# Fitting a minibinder to the loops of a pentapeptide repeat protein

A binding site made of loops poses a mixed chemical problem. Greasy side chains that favor burial lie beside amides and backbone groups that need hydrogen-bond partners, so a binder has to cover the former without stranding the latter. The target here was a pentapeptide repeat-containing protein from Ochrophyta, possibly a single domain of it.

Target sequence: MSGAAFADGGNGGATSMANAKITTGGASTLQSGRTIAITRGVNLDRQDFSNQNLRGVAFQQSIVRDASFKNSNLFGSSFFDATLDGTDFENADMTQANVEMAQFNRANLKNAVVKEMYVSGSTLFEGVASIENSDWSDTMLRRDQTKYLCAHPTAKGTNPKTGVDTRESLMCPD

Starting minibinder, 65 residues: DMTLEEVEEEIEEIAEELEADDVEVLPANEDPEKGTIDLIVLFLKKDDSGILNVAKKVTFPVKLQ

Backbone model:
Amino acid sequence: MSGAAFADGGNGGATSMANAKITTGGASTLQSGRTIAITRGVNLDRQDFSNQNLRGVAFQQSIVRDASFKNSNLFGSSFFDATLDGTDFENADMTQANVEMAQFNRANLKNAVVKEMYVSGSTLFEGVASIENSDWSDTMLRRDQTKYLCAHPTAKGTNPKTGVDTRESLMCPD
Amino acid sequence: DMTLEEVEEEIEEIAEELEADDVEVLPANEDPEKGTIDLIVLFLKKDDSGILNVAKKVTFPVKLQ
Repeated sequence: MSGAAFADGGNGGATSMANAKITTGGASTLQSGRTIAITRGVNLDRQDFSNQNLRGVAFQQSIVRDASFKNSNLFGSSFFDATLDGTDFENADMTQANVEMAQFNRANLKNAVVKEMYVSGSTLFEGVASIENSDWSDTMLRRDQTKYLCAHPTAKGTNPKTGVDTRESLMCPD
Repeated sequence: DMTLEEVEEEIEEIAEELEADDVEVLPANEDPEKGTIDLIVLFLKKDDSGILNVAKKVTFPVKLQ
């Protein structure tokens, strides 16, 4: 990954260069550096981000309802404190994504790789539409979160990219 | 592919036409071997509640140098 093209963002994410060049408001948004990504509740409802390489891109504190990230690379991305109601992550790679405080009501995680994610106790999986064939390896969950996911009717199957069994990756009692 | 300067000029023109309240740029699909990147640009307008909504989304293929 080229991190030095603009030399002003070196914050460890794939998106630092462009976001560092664009900030808030008026003409200054187009010329000033920005060291953090979206920091306001930007409404991204129904936006199509499918089939994209969005490694390291931050969507934190965004309203992202009924959007699509199908087949996208979201490795190391951030959805910190994001509203993800109805959003489609089918086949997405969310390895090491930050989903602390995120809300997954009606979200689709079918076939998603959700390994090594940063999850907090306030992350809400209640109402998730599907976790079928998802891979949760090394994602640390609170016991109540694990119980909810393991009891989910879609807690089954095997991830097509990693070959890992969903229930095994969650350490479900069987 | 566009230069970054060409993209910035196009962003300013579109933002003015839309009377955009803010612009957000998301880098995507970086290819270091070719020296290319896509910039997904969100032109944002505030609604009556003060929430920024996407008025237009444009993706610019950029050749970096």

All structures and binding changes described here are computational predictions, not experimental observations. Each design was made from, and compared with, the best one so far, called the template.

The starting binder met the target mostly through its three strands and a loop. Its Leu26 lay against target Phe49, Val57 and Phe59, while its Asn29, Leu52, Asn53 and Lys57 supplied hydrogen bonds.

## 1. N29S

With N29S, predicted affinity fell sharply. In a binder loop, Asn29 had hydrogen-bonded to target Gln52 and to the backbone of target Asn53. The serine variant could not be placed reliably, perhaps because a short hydroxyl cannot replace the amide's reach and its paired donor and acceptor.

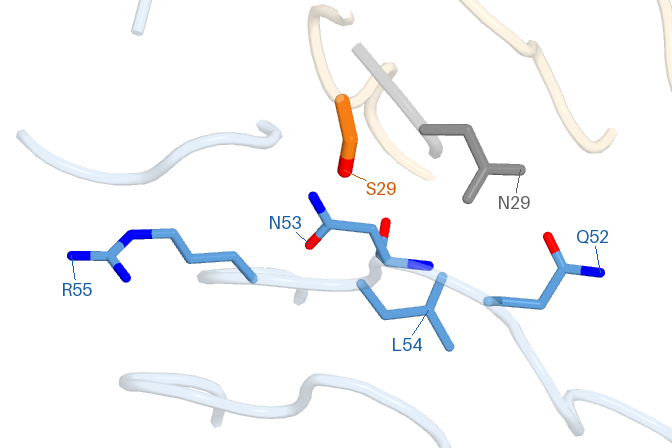
N29S overlaid on the template's pose near target Gln52 and Asn53, with the old side chain gray, the new one orange and target residues blue. Here and below, any dashes link polar atoms that lie close in one sampled model; the text goes by what most predictions agree on, which may be fewer bonds.

## 2. L4Y + D22L + A28S

Predicted affinity fell with L4Y + D22L + A28S. Binder position 4, in the helix, traded target Phe6 for Ile22. On the first strand, the new Leu22 reached target Phe6 and Thr39, and Ser28 hydrogen-bonded to target Gln52 and Asn53. The binder moved, however, and its Val25 left target Ile22. No single mutation can be blamed.

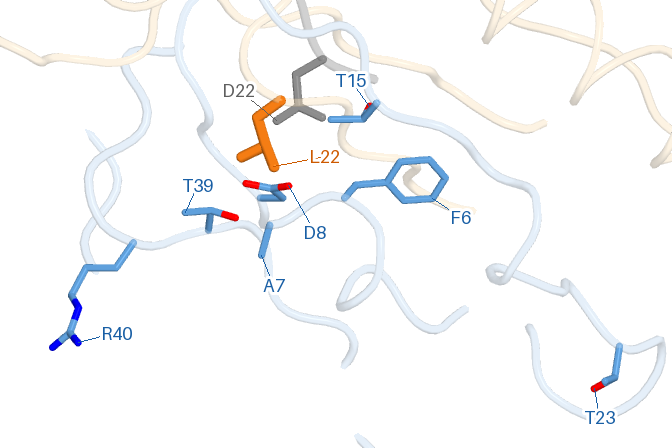
D22L with target Phe6 and Thr39.

## 3. L42F

L42F lowered predicted affinity. On the binder's second strand, Leu42 had only grazed target Leu44, whereas phenylalanine pressed against target Leu44, Gln47 and Phe49. The binder also shifted, so making room for the rigid ring may have cost more than the added contact returned.

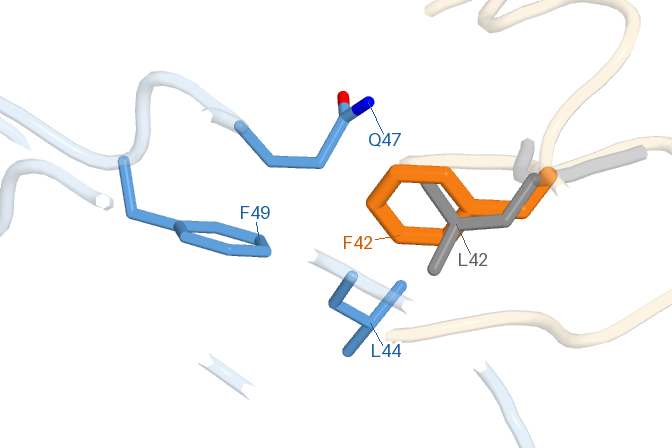
L42F beside target Leu44, Gln47 and Phe49.

## 4. D22E + E24N + D38T

D22E + E24N + D38T left predicted affinity about level. The binder's new Glu22 formed a salt bridge with target Lys21, but its Asn24 only brushed target Ile38, where Glu24 had rested, and its Val25 lost target Ile22. Binder position 38 stayed out of contact. Gains and losses may have cancelled, and the starting design remained the template.

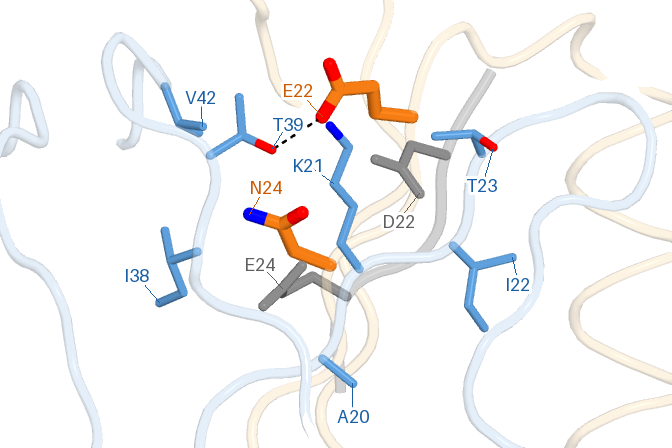
E24N and D22E near target Lys21, Ile38 and Thr39.

## 5. E24A

Predicted affinity rose with E24A. On the binder's first strand, alanine kept little of glutamate's contact with target Ile38. As the binder resettled, its Val25 left target Ile22, its Leu26 picked up target Ile38, and its Leu52 gained a backbone hydrogen bond to target Gly41. Removing a long, charged side chain from beside a hydrophobic one plausibly eased the fit. This design became the template.

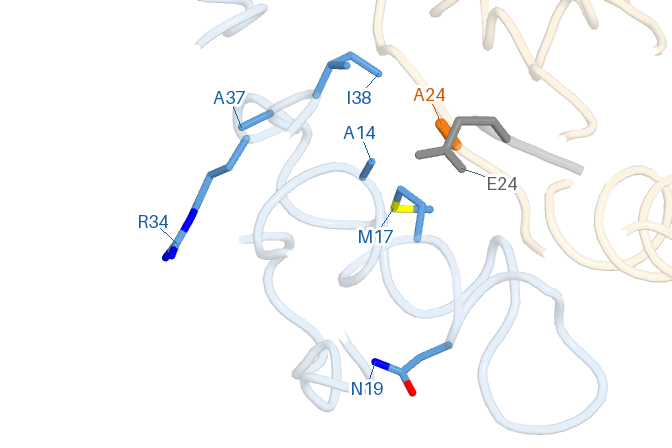
E24A near target Ala37 and Ile38.

## 6. L52D

L52D made no appreciable difference to predicted affinity. Like leucine, aspartate at this spot on the binder's third strand made backbone hydrogen bonds to target Gly41 and Asn43 and touched target Val42. Tolerance of a charge suggests that the backbone mattered more here than a greasy side chain. The template kept Leu52.

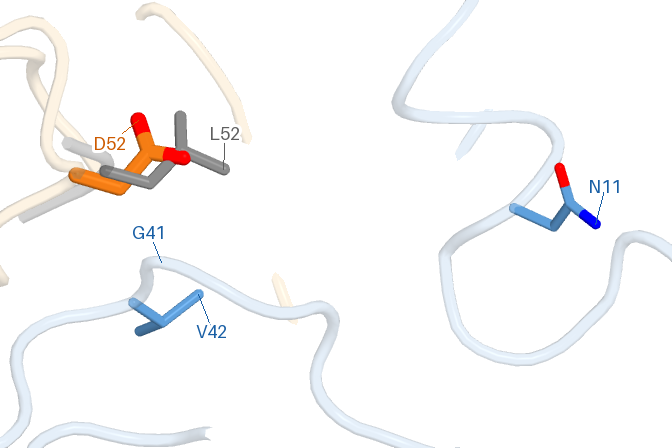
L52D beside target Gly41 and Val42.

## 7. L52V

Under L52V, predicted affinity dropped. Valine preserved the contact with target Val42 and the backbone bond to target Asn43, but the bond to target Gly41 was gone. Unlike leucine and aspartate, valine branches at its beta carbon, and bulk so near the backbone may have disturbed the pairing.

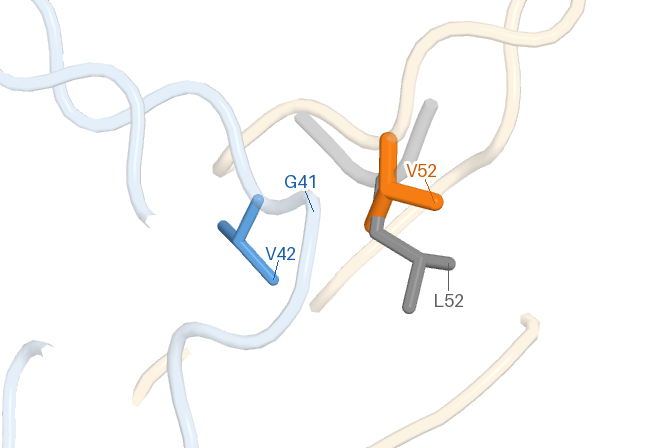
L52V by target Gly41 and Val42, with the old binder overlaid on the new pose.

## 8. A20V + D22E + N29D

The combination A20V + D22E + N29D reduced predicted affinity. Binder Val20 and Glu22 made no lasting contact. Binder Asp29 lost asparagine's bond to target Gln52, kept a backbone link to target Asn53 and engaged target Arg55. Aspartate lacks the amide's donor, which makes it a plausible culprit, though it was not tested alone.

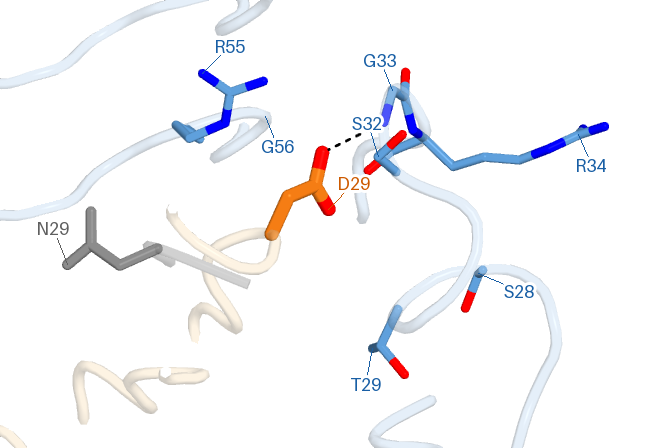
N29D near target Arg34 and Arg55, with the old binder overlaid on the new pose.

## 9. L26M + P27V + V54Q

Predicted affinity fell steeply with L26M + P27V + V54Q, and no dependable complex emerged. Binder Leu26 had nestled among target Ile38, Phe49 and Phe59, binder Pro27 had skimmed target Val57, and binder Val54 had leaned on target Gln47. Altering a hydrophobic anchor, losing proline's rigidity or lengthening residue 54 could each have contributed.

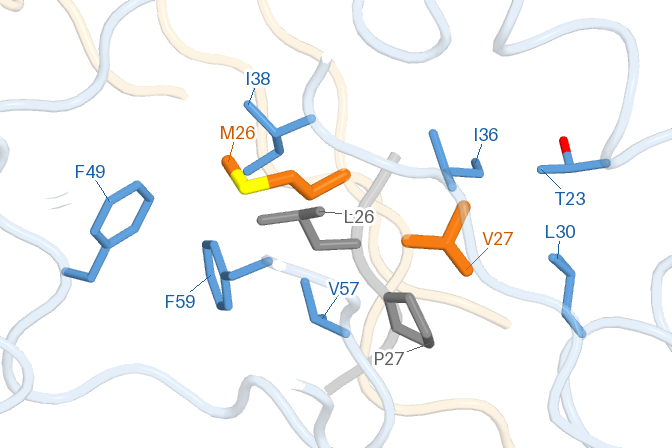
P27V and L26M near target Ile38, Phe49, Val57 and Phe59.

## 10. L52I

L52I brought a fall in predicted affinity. The binder shifted, but isoleucine retained the backbone bonds to target Gly41 and Asn43 and the contact with target Val42, so the contacts do not explain the result. Isoleucine does share valine's beta branch, which hints that shape was the problem.

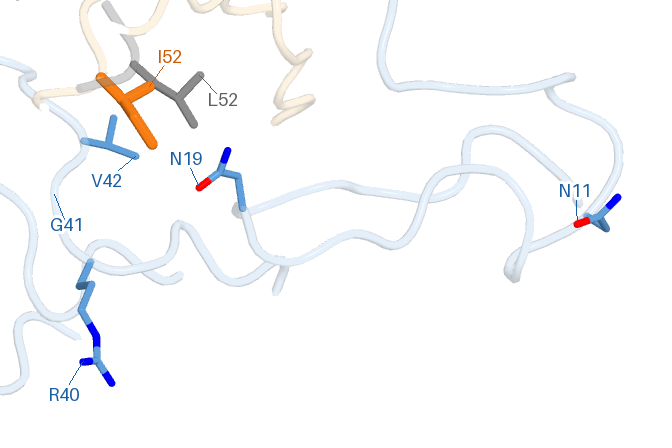
L52I beside target Arg40, Gly41 and Val42.

## 11. A28V

A28V sent predicted affinity far down. Ala28, on the binder's first strand, had sat lightly against target Gln52, Asn53 and Leu54. Valine made firmer contact with target Leu54, and the binder moved. There may be too little room for a branched side chain so close to the hydrogen bonds of binder Asn29.

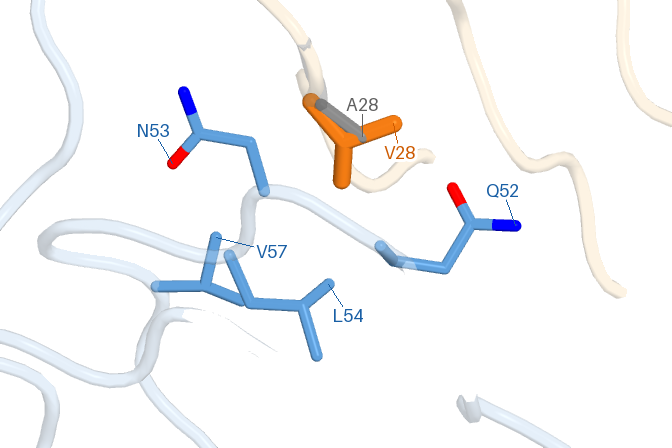
A28V by target Gln52, Asn53 and Leu54, with the old binder overlaid on the new pose.

## 12. A20Y + L39A + N53S

For A20Y + L39A + N53S, predicted affinity declined. Binder Tyr20 found no partner, and Ala39 gave up leucine's faint touch on target Leu30. On the third strand, Ser53 lost asparagine's hydrogen bond to target Asn43, while binder Leu52 lost its bond to target Gly41. Serine may be too short here, although the other mutations cloud that reading.

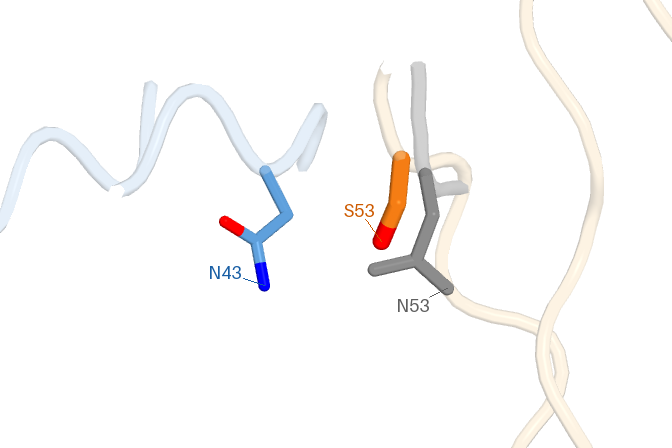
N53S opposite target Asn43.

## 13. A24Y

Predicted affinity plunged with A24Y. Where alanine had scarcely met target Ile38, tyrosine lay against target Ile38 and Val42 and hydrogen-bonded to target Thr39. The binder shifted, and its Leu44 lost target Val42. Together with the glutamate and alanine results, this suggests that bulk at binder position 24 hinders the rest of the interface.

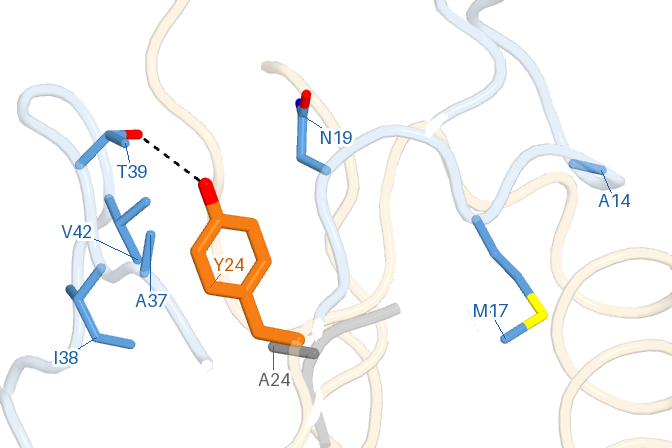
A24Y among target Ile38, Thr39 and Val42.

## 14. E12R + I51F + L52M

E12R + I51F + L52M weakened predicted affinity. Binder position 12, in the helix, remained clear of the target. Binder Phe51 reached target Gly41 and Ile63, where isoleucine had made only glancing contacts, and Met52 preserved leucine's interactions. The binder moved, but no lost contact accounts for the fall.

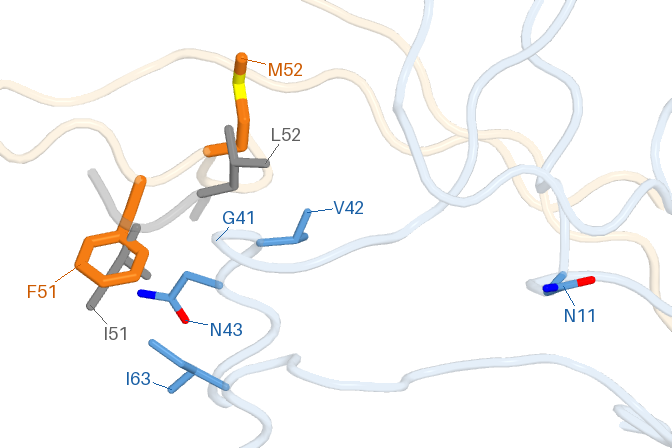
L52M and I51F near target Gly41, Val42, Asn43 and Ile63.

## 15. L4Y + L44Q + N53G

A large fall in predicted affinity followed L4Y + L44Q + N53G. Binder Tyr4 reached target Ile22, and binder Gln44 kept leucine's contact with target Val42. Gly53, with no side chain, lost the bond to target Asn43, and binder Leu52 came away from target Gly41 and Val42. A flexible glycine may have loosened the third strand, but its share is uncertain.

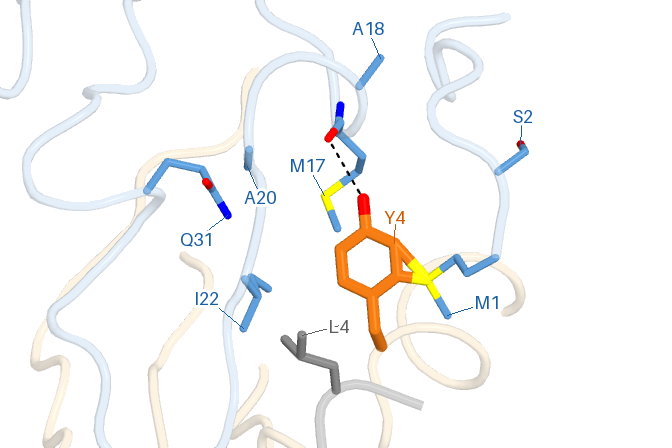
L4Y near target Met17 and Ile22.

## 16. E8M + V25I + N53L

With E8M + V25I + N53L, predicted affinity dropped heavily. In the template, binder Glu8 had been free of the target, Val25 had touched target Leu30, and Asn53 had bonded to target Asn43. The variant gave no trustworthy structure, so this design alone could not show which mutation mattered.

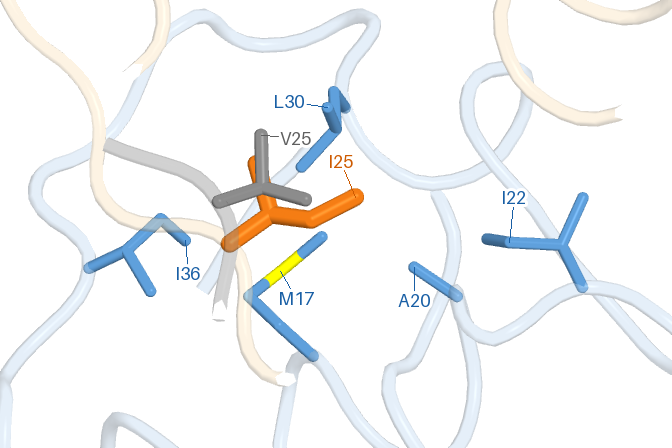
V25I overlaid on the template's pose near target Ile22, Leu30 and Ile36.

## 17. N53L

On its own, N53L cut predicted affinity drastically, again leaving the binder's position unresolved. Leucine is close to asparagine in size but cannot hydrogen-bond to target Asn43 through its side chain, so the amide appears to be what counts. This mutation would have been enough to explain the previous design's fall.

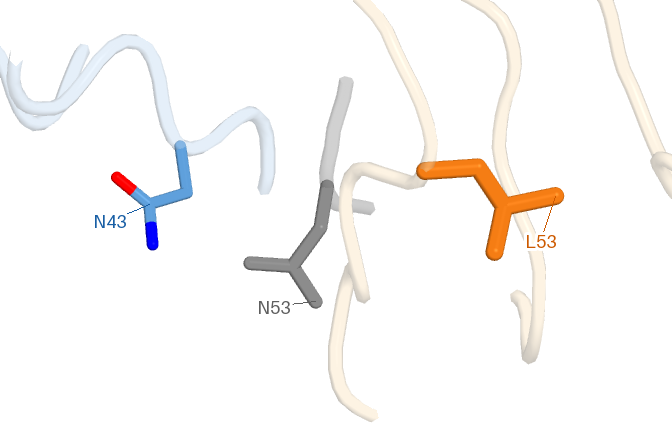
N53L overlaid on the template's pose opposite target Asn43.

## 18. E8Q + I11N + P27G

Predicted affinity was far lower with E8Q + I11N + P27G. The binder's helix, previously unengaged at positions 8 and 11, now met target Leu30, mainly through Asn11. Gly27 retained only a faint touch on target Val57, and binder Asn29 lost its bonds to target Gln52 and Asn53. Proline may have held that stretch in shape, though the helix mutations could also have mattered.

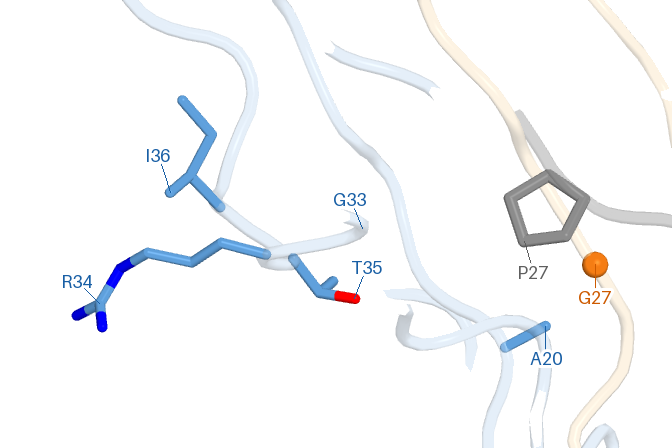
P27G near target Arg34, Thr35 and Ile36.

## 19. A20V + D22E + V25I

A20V + D22E + V25I raised predicted affinity. Binder Val20 and Glu22 had no persistent partners, and Ile25 exchanged valine's contact with target Leu30 for light touches on target Ala20, Thr35 and Ile36. Binder Ile51 settled against target Gly41, while binder Leu44 left target Val42. These contacts do not clearly explain the gain, and no mutation can be credited alone. All three were kept.

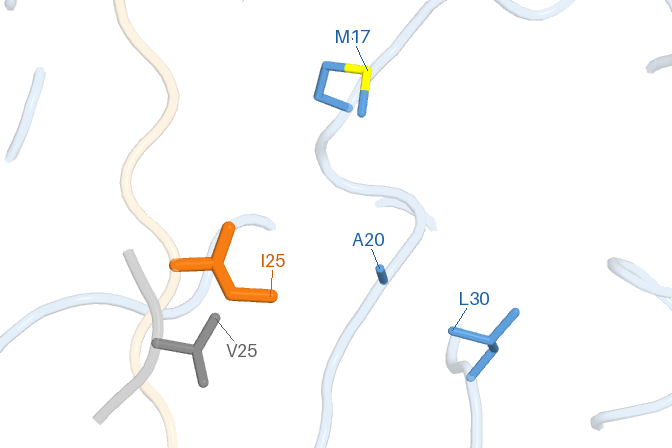
V25I near target Met17, Ala20 and Leu30.

## What this target wants from a binder

The best design was the last, carrying A20V + D22E + E24A + V25I. Its predicted affinity was far above that of the start, and its interface was modelled with confidence.

Final sequence: DMTLEEVEEEIEEIAEELEVDEVAILPANEDPEKGTIDLIVLFLKKDDSGILNVAKKVTFPVKLQ

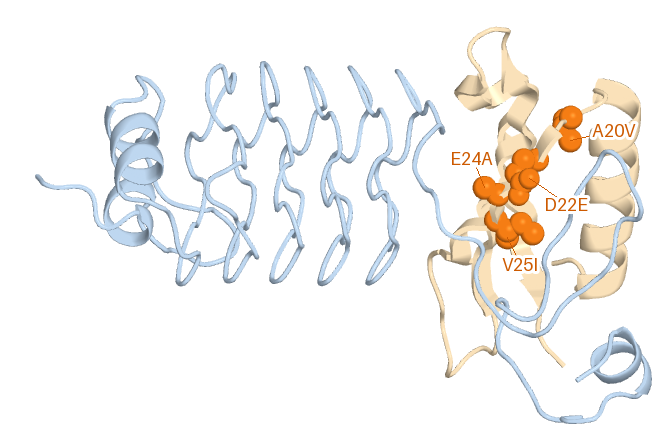
The final complex, with the target pale blue, the binder pale orange and side chains that differ from the start as orange spheres.

The predictions favor a hydrophobic center flanked by well-placed hydrogen bonds. Binder Leu26 sat among target Ile38, Phe49, Val57 and Phe59, supported by binder Ile40 against target Phe49 and Gln52. On one flank, binder position 29 favored asparagine, bonding to target Gln52 and Asn53. On the other, binder position 53 favored asparagine facing target Asn43.

Binder position 52 paired its backbone with target Gly41 and Asn43, accepting leucine or aspartate but faring worse with beta-branched residues. Binder Glu8, Ile51, Val54 and Lys57 completed the interface at target Leu30, Gly41, Gln47 and the Asp48 backbone, respectively, though none was tested alone.

The predictions also favor alanine at binder positions 24 and 28 and, more tentatively, proline at 27. They argue against replacing either key asparagine, and against added bulk at binder positions 24, 28 and 42, where larger side chains touched more of the target yet lowered predicted affinity.